# Side-chain swaps in a minibinder against an ArsR-type protein

The binder covers a largely helical surface of a bacterial HTH arsR-type domain-containing protein, where nonpolar side chains lie among a few charged ones. It is a 64-residue minibinder with two helices joined by a loop.

Target sequence: MHATKSEIEMSDVHEHTGPDVGDAHLRLSSHEMTILAETFRLLGDPTRLRILLFCLNVPKAVGDIAESLGLSQTLVSHHLRLLRGARLVRGERQSRQVFYQVADAHVSDMLIDMASHIGEDHSED

Starting binder: SPEEEEAYYPRRMEAIFDGFDRLAERQEREGLEFTEEAEREVRELIREFFRLLREFIRFLLRNA

Here is the predicted structure of the unmutated complex.
């Protein structure tokens, strides 16, 4: 009879199946669906989406956003307030200014992925 | 025109938002467990929204 010494439970082997939205089980309450729809509505505005994309990689002050996009600071502040309330951006005070950027890596990775094919194929709209 | 094209995406997204609202109202009114049908509808709305959002982002960046 052989001696069985190491019973090390094998750790899980993570199978990488890639992203697959079709198999996800989504059980959202009516409240959660309302919140999700409200968040998506914020992304359906061209000016607001331009502001979000401008804040993608580097924190920006309101004045820089307004100047770069040709918008008033009042309008930019209004949109940033909405985006912050939906947790799509976060504000960080540095000295006497607040700098805004995309709220976390999940939002950032999503936006970068959506933008990844720019300029590669110009043949069709 | 770029102005017409820029307005196209928010208009298309309104149907998706309406779909979310209808599902939320139904679930609240019935107070019942989520059905397989409702899960499929939610998944389809989410997939459709991100497809439109990707096209919208590409449009905005191409025309920046």

All structures and changes in binding described here come from computation, not experiment. Each variant carries swaps in the binder and is compared with the baseline, the best design up to that point.

## 1. Positions 34, 50 and 58

Swapping F to M at positions 34 and 50 and R to Q at position 58 is superior by the score and sets a new baseline. On the target, loop residue 34 of the binder trades R27 for L28 and keeps M33. In the second helix, M50 retains target F40 and M110 but leaves M114, while Q58 preserves a hydrogen bond to the M114 backbone and adds target I118. No swap can be credited alone.

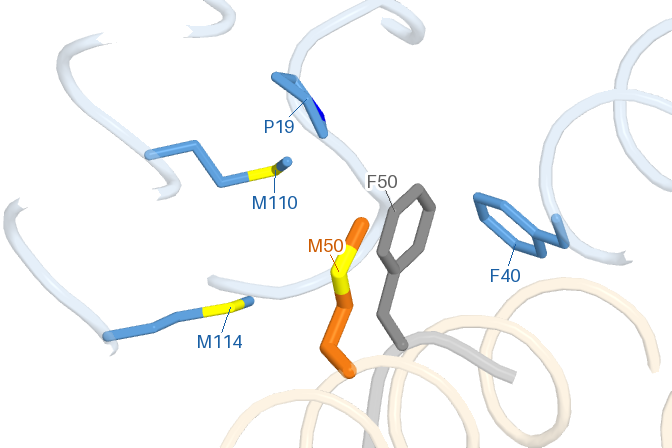
F to M at position 50 (old side chain gray, new orange), with target F40, M110 and M114 in blue. Each close-up shows one of several predicted models, with close polar atoms joined by dashes; the description keeps to bonds found in a majority of the models.

## 2. Positions 10 and 21

With P to Q at position 10 and D to S at position 21, the variant is far inferior by the score. In the first helix, Q10 settles against target P46, but uncharged S21 loses the salt bridge to target R41, a likely cost.

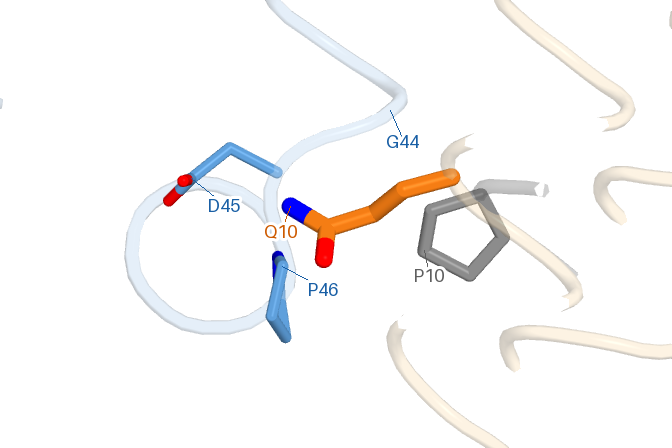
P to Q at position 10, beside target G44, D45 and P46.

## 3. Positions 33 and 57

E to D at position 33 plus I to E at position 57 proves far inferior. No reliable binding arrangement is predicted. Binder I57 normally sits among target L49, L53, M114 and A115, a nonpolar pocket that probably resists a buried charge.

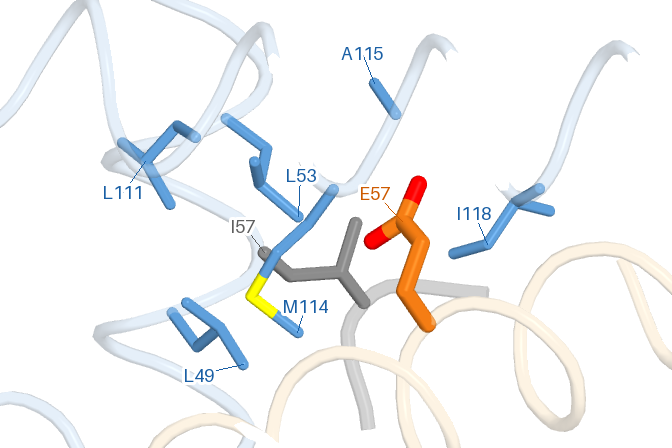
I to E at position 57, with target L49, L53, M114 and A115.

## 4. Positions 27 and 46

The score rates Q to F at position 27 with I to L at position 46 as inferior. Binder F27 cannot make glutamine's hydrogen bond to the target L28 backbone, and binder L46 exchanges target L36 for L26. Either change could contribute.

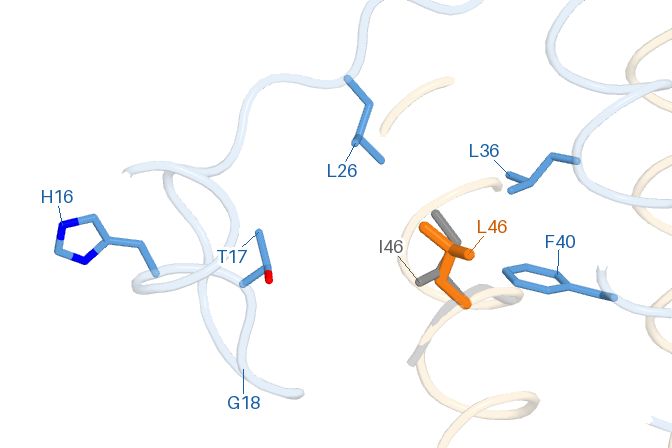
I to L at position 46, near target L26, L36 and F40.

## 5. Positions 36 and 56

E to P at position 36 with F to L at position 56 is superior by the score, and both swaps join the baseline. Position 36 has no lasting target contact before or after. The smaller L56 keeps target P46 and L49 while giving up G44 and D45, and binder P10 now rests on P46. Leucine may fit better, or proline may steady the start of the second helix.

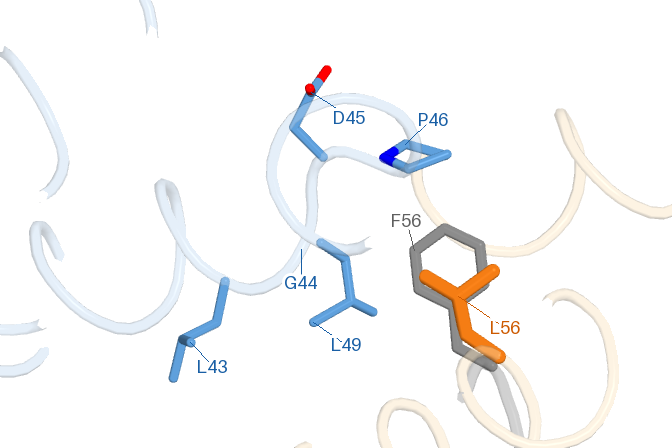
F to L at position 56, with target G44, D45, P46 and L49.

## 6. Positions 9, 27 and 57

Combining Y to S at position 9, Q to M at position 27 and I to V at position 57 gives a far inferior variant. Binder V57 keeps isoleucine's partners, while M27 trades target M33 for S29. Although position 9 makes no steady contact, nearby binder E6 and P10 leave target P46, and E6 loses its salt bridge to target R50.

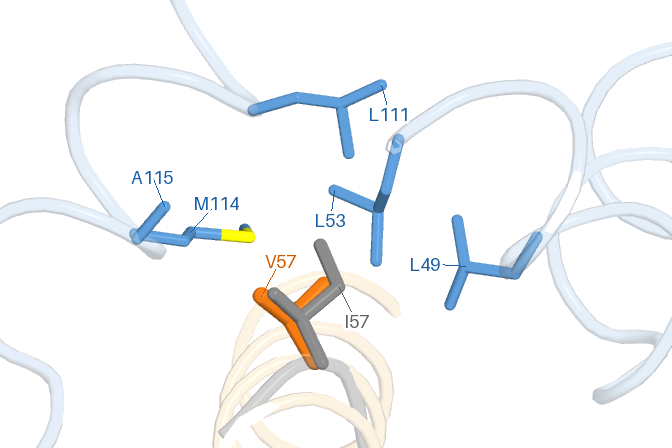
I to V at position 57, among target L49, L53, M114 and A115.

## 7. Positions 17 and 60

F to L at position 17 with L to V at position 60 is far inferior by the score. Binder L17 still meets target F40 and R41, but neighboring binder F20 loses F40. The shorter V60 keeps only target R50, dropping P46 and L49. New salt bridges to R41 apparently do not offset the altered packing.

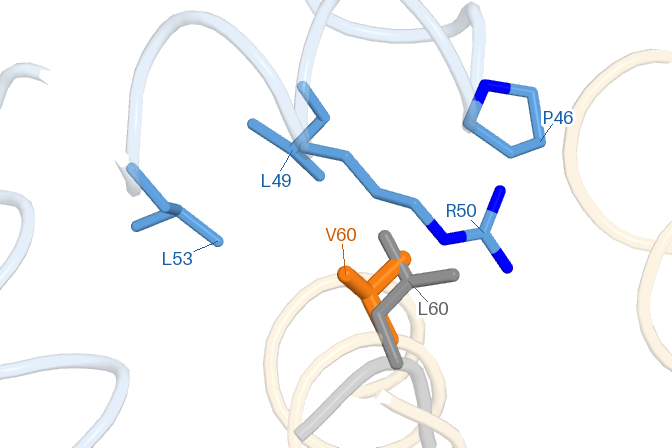
L to V at position 60, near target P46, L49, R50 and L53.

## 8. Positions 14, 27 and 60

A far inferior score follows E to G at position 14, Q to M at position 27 and L to V at position 60. Binder residues 27 and 34 both lose target M33, and V60 shifts to target R50 and L53. Position 14 has no steady contact, but glycine may destabilize the first helix.

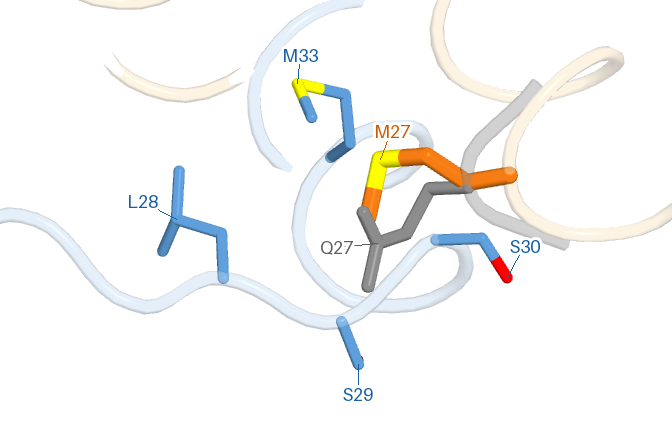
Q to M at position 27, with target L28, S29, S30 and M33.

## 9. Positions 24, 34 and 49

The variant with A to V at position 24, M to F at position 34 and F to Y at position 49 is far inferior. Binder V24 keeps target M33, whereas F34 loses it. Binder Y49 hydrogen-bonds to the target backbone at F40 and G44 but leaves L43, possibly a poor trade in a nonpolar patch.

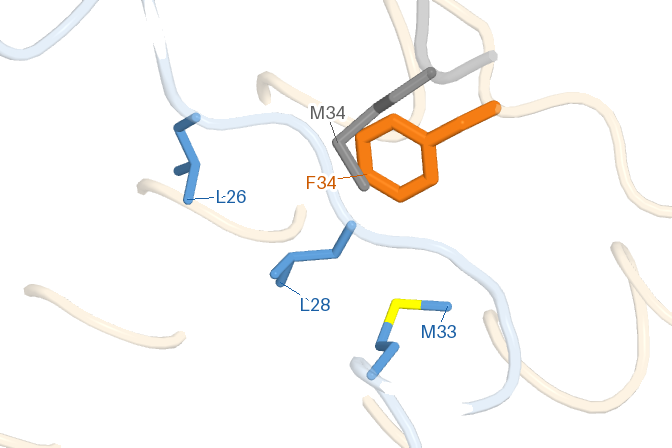
M to F at position 34, beside target L26, L28 and M33.

## 10. Positions 20, 34 and 60

Together, F to V at position 20, M to F at position 34 and L to Y at position 60 are far inferior by the score. The binder cannot be placed with confidence. Valine may be too short to span target L36, A37 and F40, or tyrosine too bulky beside target P46.

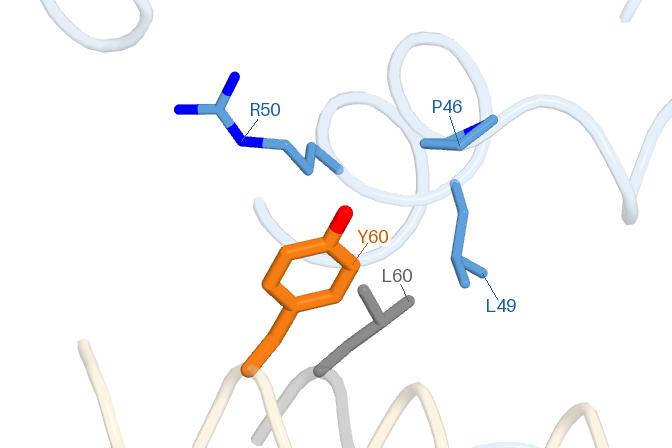
L to Y at position 60, with target P46, L49 and R50.

## 11. Positions 20 and 32

F to L at position 20 with L to G at position 32 scores about level, so the baseline stands. Binder L20 retains target L36, A37 and F40, suggesting that a ring is unnecessary here. Loop position 32 remains without a steady partner.

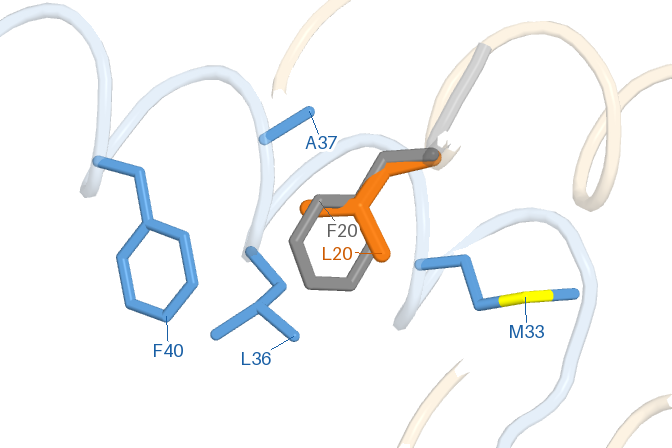
F to L at position 20, near target L36, A37 and F40.

## 12. Positions 57 and 60

By the score, I to V at position 57 with L to V at position 60 is inferior. Binder V57 keeps the same partners but may fill their pocket less completely. Binder V60 exchanges target P46 and L49 for target L53.

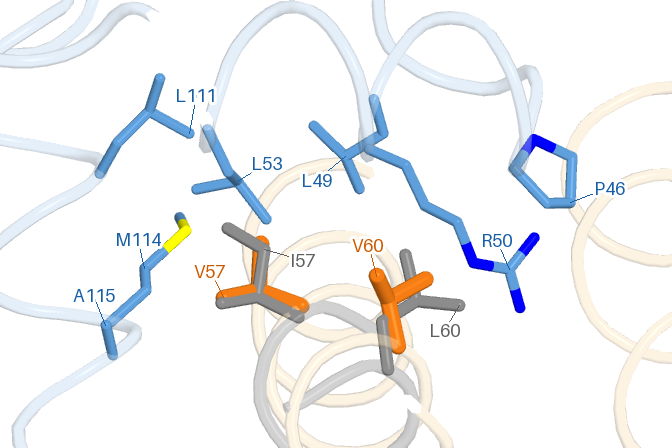
I to V at position 57 and L to V at position 60, with target L49, R50, L53 and M114.

## 13. Positions 9 and 21

Y to S at position 9 with D to E at position 21 comes out far inferior. Despite keeping the charge, the longer E21 only grazes target R41, which pairs with binder E14 instead. Binder E6 and P10 again lose their contacts, so either swap may be responsible.

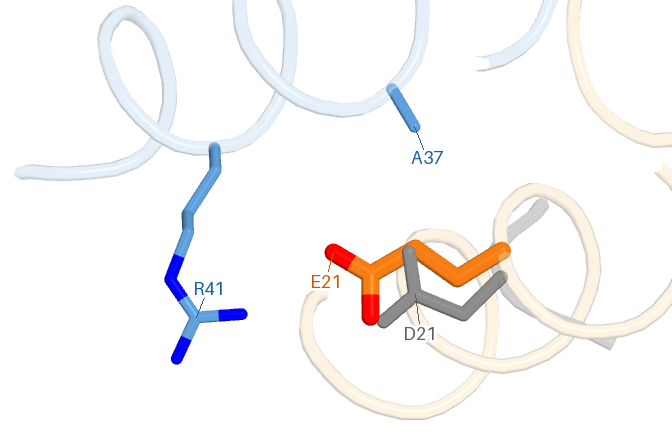
D to E at position 21 near target A37 and R41, with the old binder overlaid on the new pose.

## 14. Positions 13 and 44

Changing M to I at position 13 and E to R at position 44 is far inferior by the score. Binder I13 still touches target G44, and position 44 has no steady partner, so direct contacts explain little. Losses elsewhere, at target M33, L36 and F40, may reflect shifted helices.

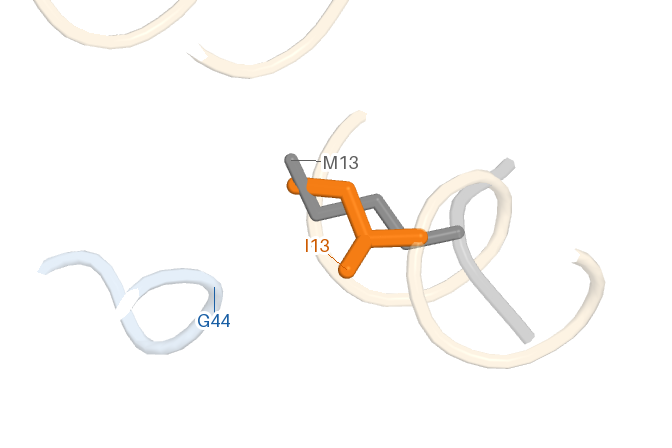
M to I at position 13 beside target G44, with the old binder overlaid on the new pose.

## 15. Positions 9 and 17

Pairing Y to S at position 9 with F to L at position 17 yields a far inferior variant. Binder L17 keeps target F40 and R41. As in every S9 variant, binder E6 and P10 disengage, suggesting that Y9 helps position this end of the helix.

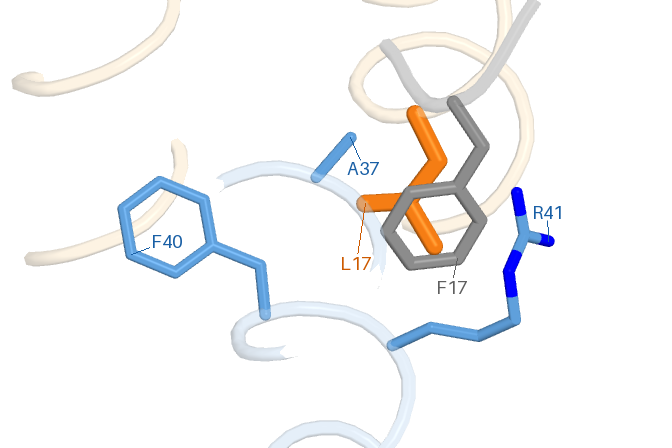
F to L at position 17, with target A37, F40 and R41.

## 16. Positions 10, 24 and 34

The score is inferior after P to A at position 10, A to V at position 24 and M to G at position 34. Binder A10 keeps target P46, but V24 only brushes target M33, and G34 loses both M33 and target L28. Thinner packing around M33 is a plausible cause.

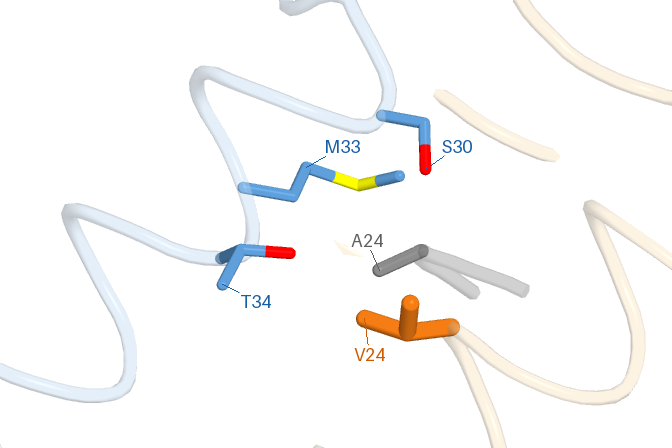
A to V at position 24, near target S30, M33 and T34.

## 17. Positions 20 and 60

F to L at position 20 with L to V at position 60 roughly ties the baseline and is not retained. Binder L20 keeps its partners, while V60 lies against target R50 and L53. Valine thus seems tolerable here, pointing to the accompanying swaps in variants 7, 8 and 12.

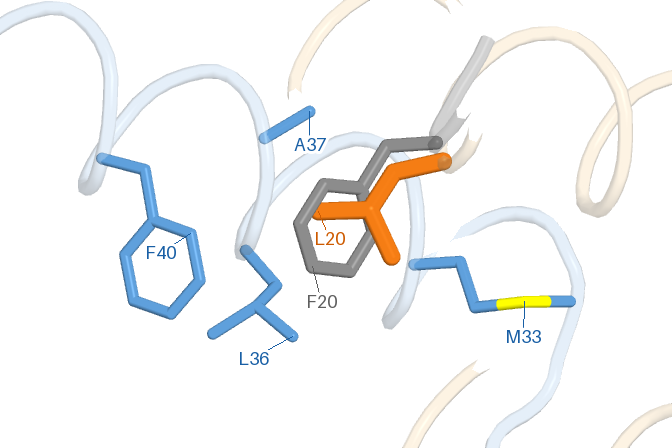
F to L at position 20, with target M33, L36, A37 and F40.

## 18. Positions 49 and 58

F to Y at position 49 with Q to M at position 58 is inferior by the score. Binder Y49 again gains a hydrogen bond to the target F40 backbone and loses target L43. Binder M58 still touches target H117 but cannot donate glutamine's hydrogen bond to the target M114 backbone.

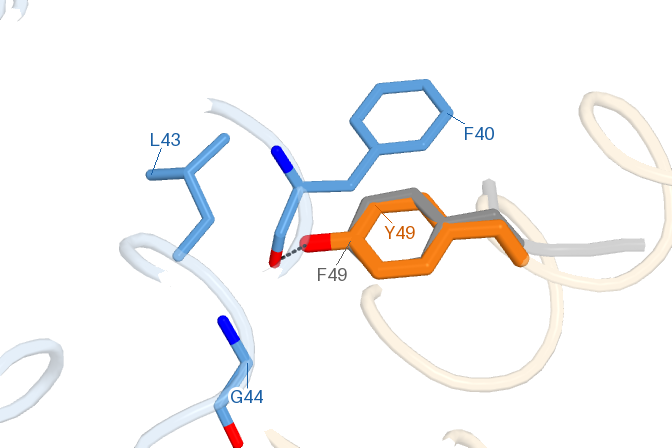
F to Y at position 49, beside target F40, L43 and G44.

## Final design and target preferences

The best design is variant 5, which also carries the swaps of variant 1. It is far superior to the start by the score, and its interface is predicted with confidence.

Final binder: SPEEEEAYYPRRMEAIFDGFDRLAERQEREGLEMTPEAEREVRELIREFMRLLRELIQFLLRNA

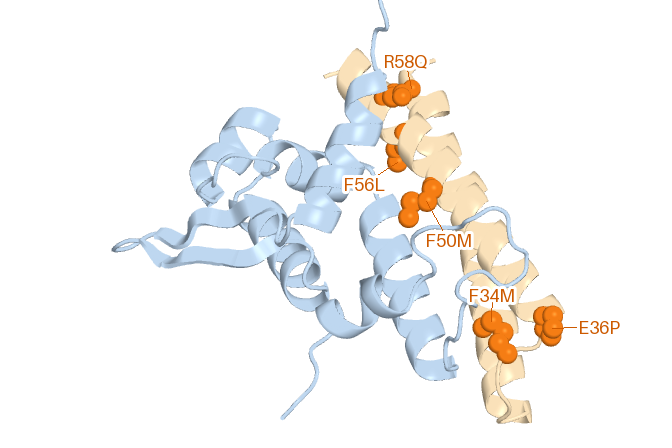
The final complex, with the target pale blue, the binder pale orange and side chains that differ from the start as orange spheres.

The predictions favor a continuous nonpolar face across both helices. Binder F17, F20, I46, F49 and M50 surround target F40. Binder L53, L56, I57 and L60 gather around target L49, while binder L23, A24, Q27 and M34 cover target M33. Polar links join binder E6, D21 and R54 to target R50, R41 and D113 respectively, and binder Q58 to the target M114 backbone.

Because swaps come in groups, individual preferences are inferences. The predictions favor phenylalanine at positions 17 and 49, isoleucine at 57, aspartate at 21, a small residue at 24, glutamine at 27 and a hydrogen-bond donor at 58. They also favor keeping binder Y9 and M13. Methionine serves at 34 and 50, leucine at 20 and 56, and valine appears tolerated at 60. They disfavor a charge at 57, a hydroxyl at 49, and swaps that loosen packing on target M33 or break binder D21's salt bridge to target R41.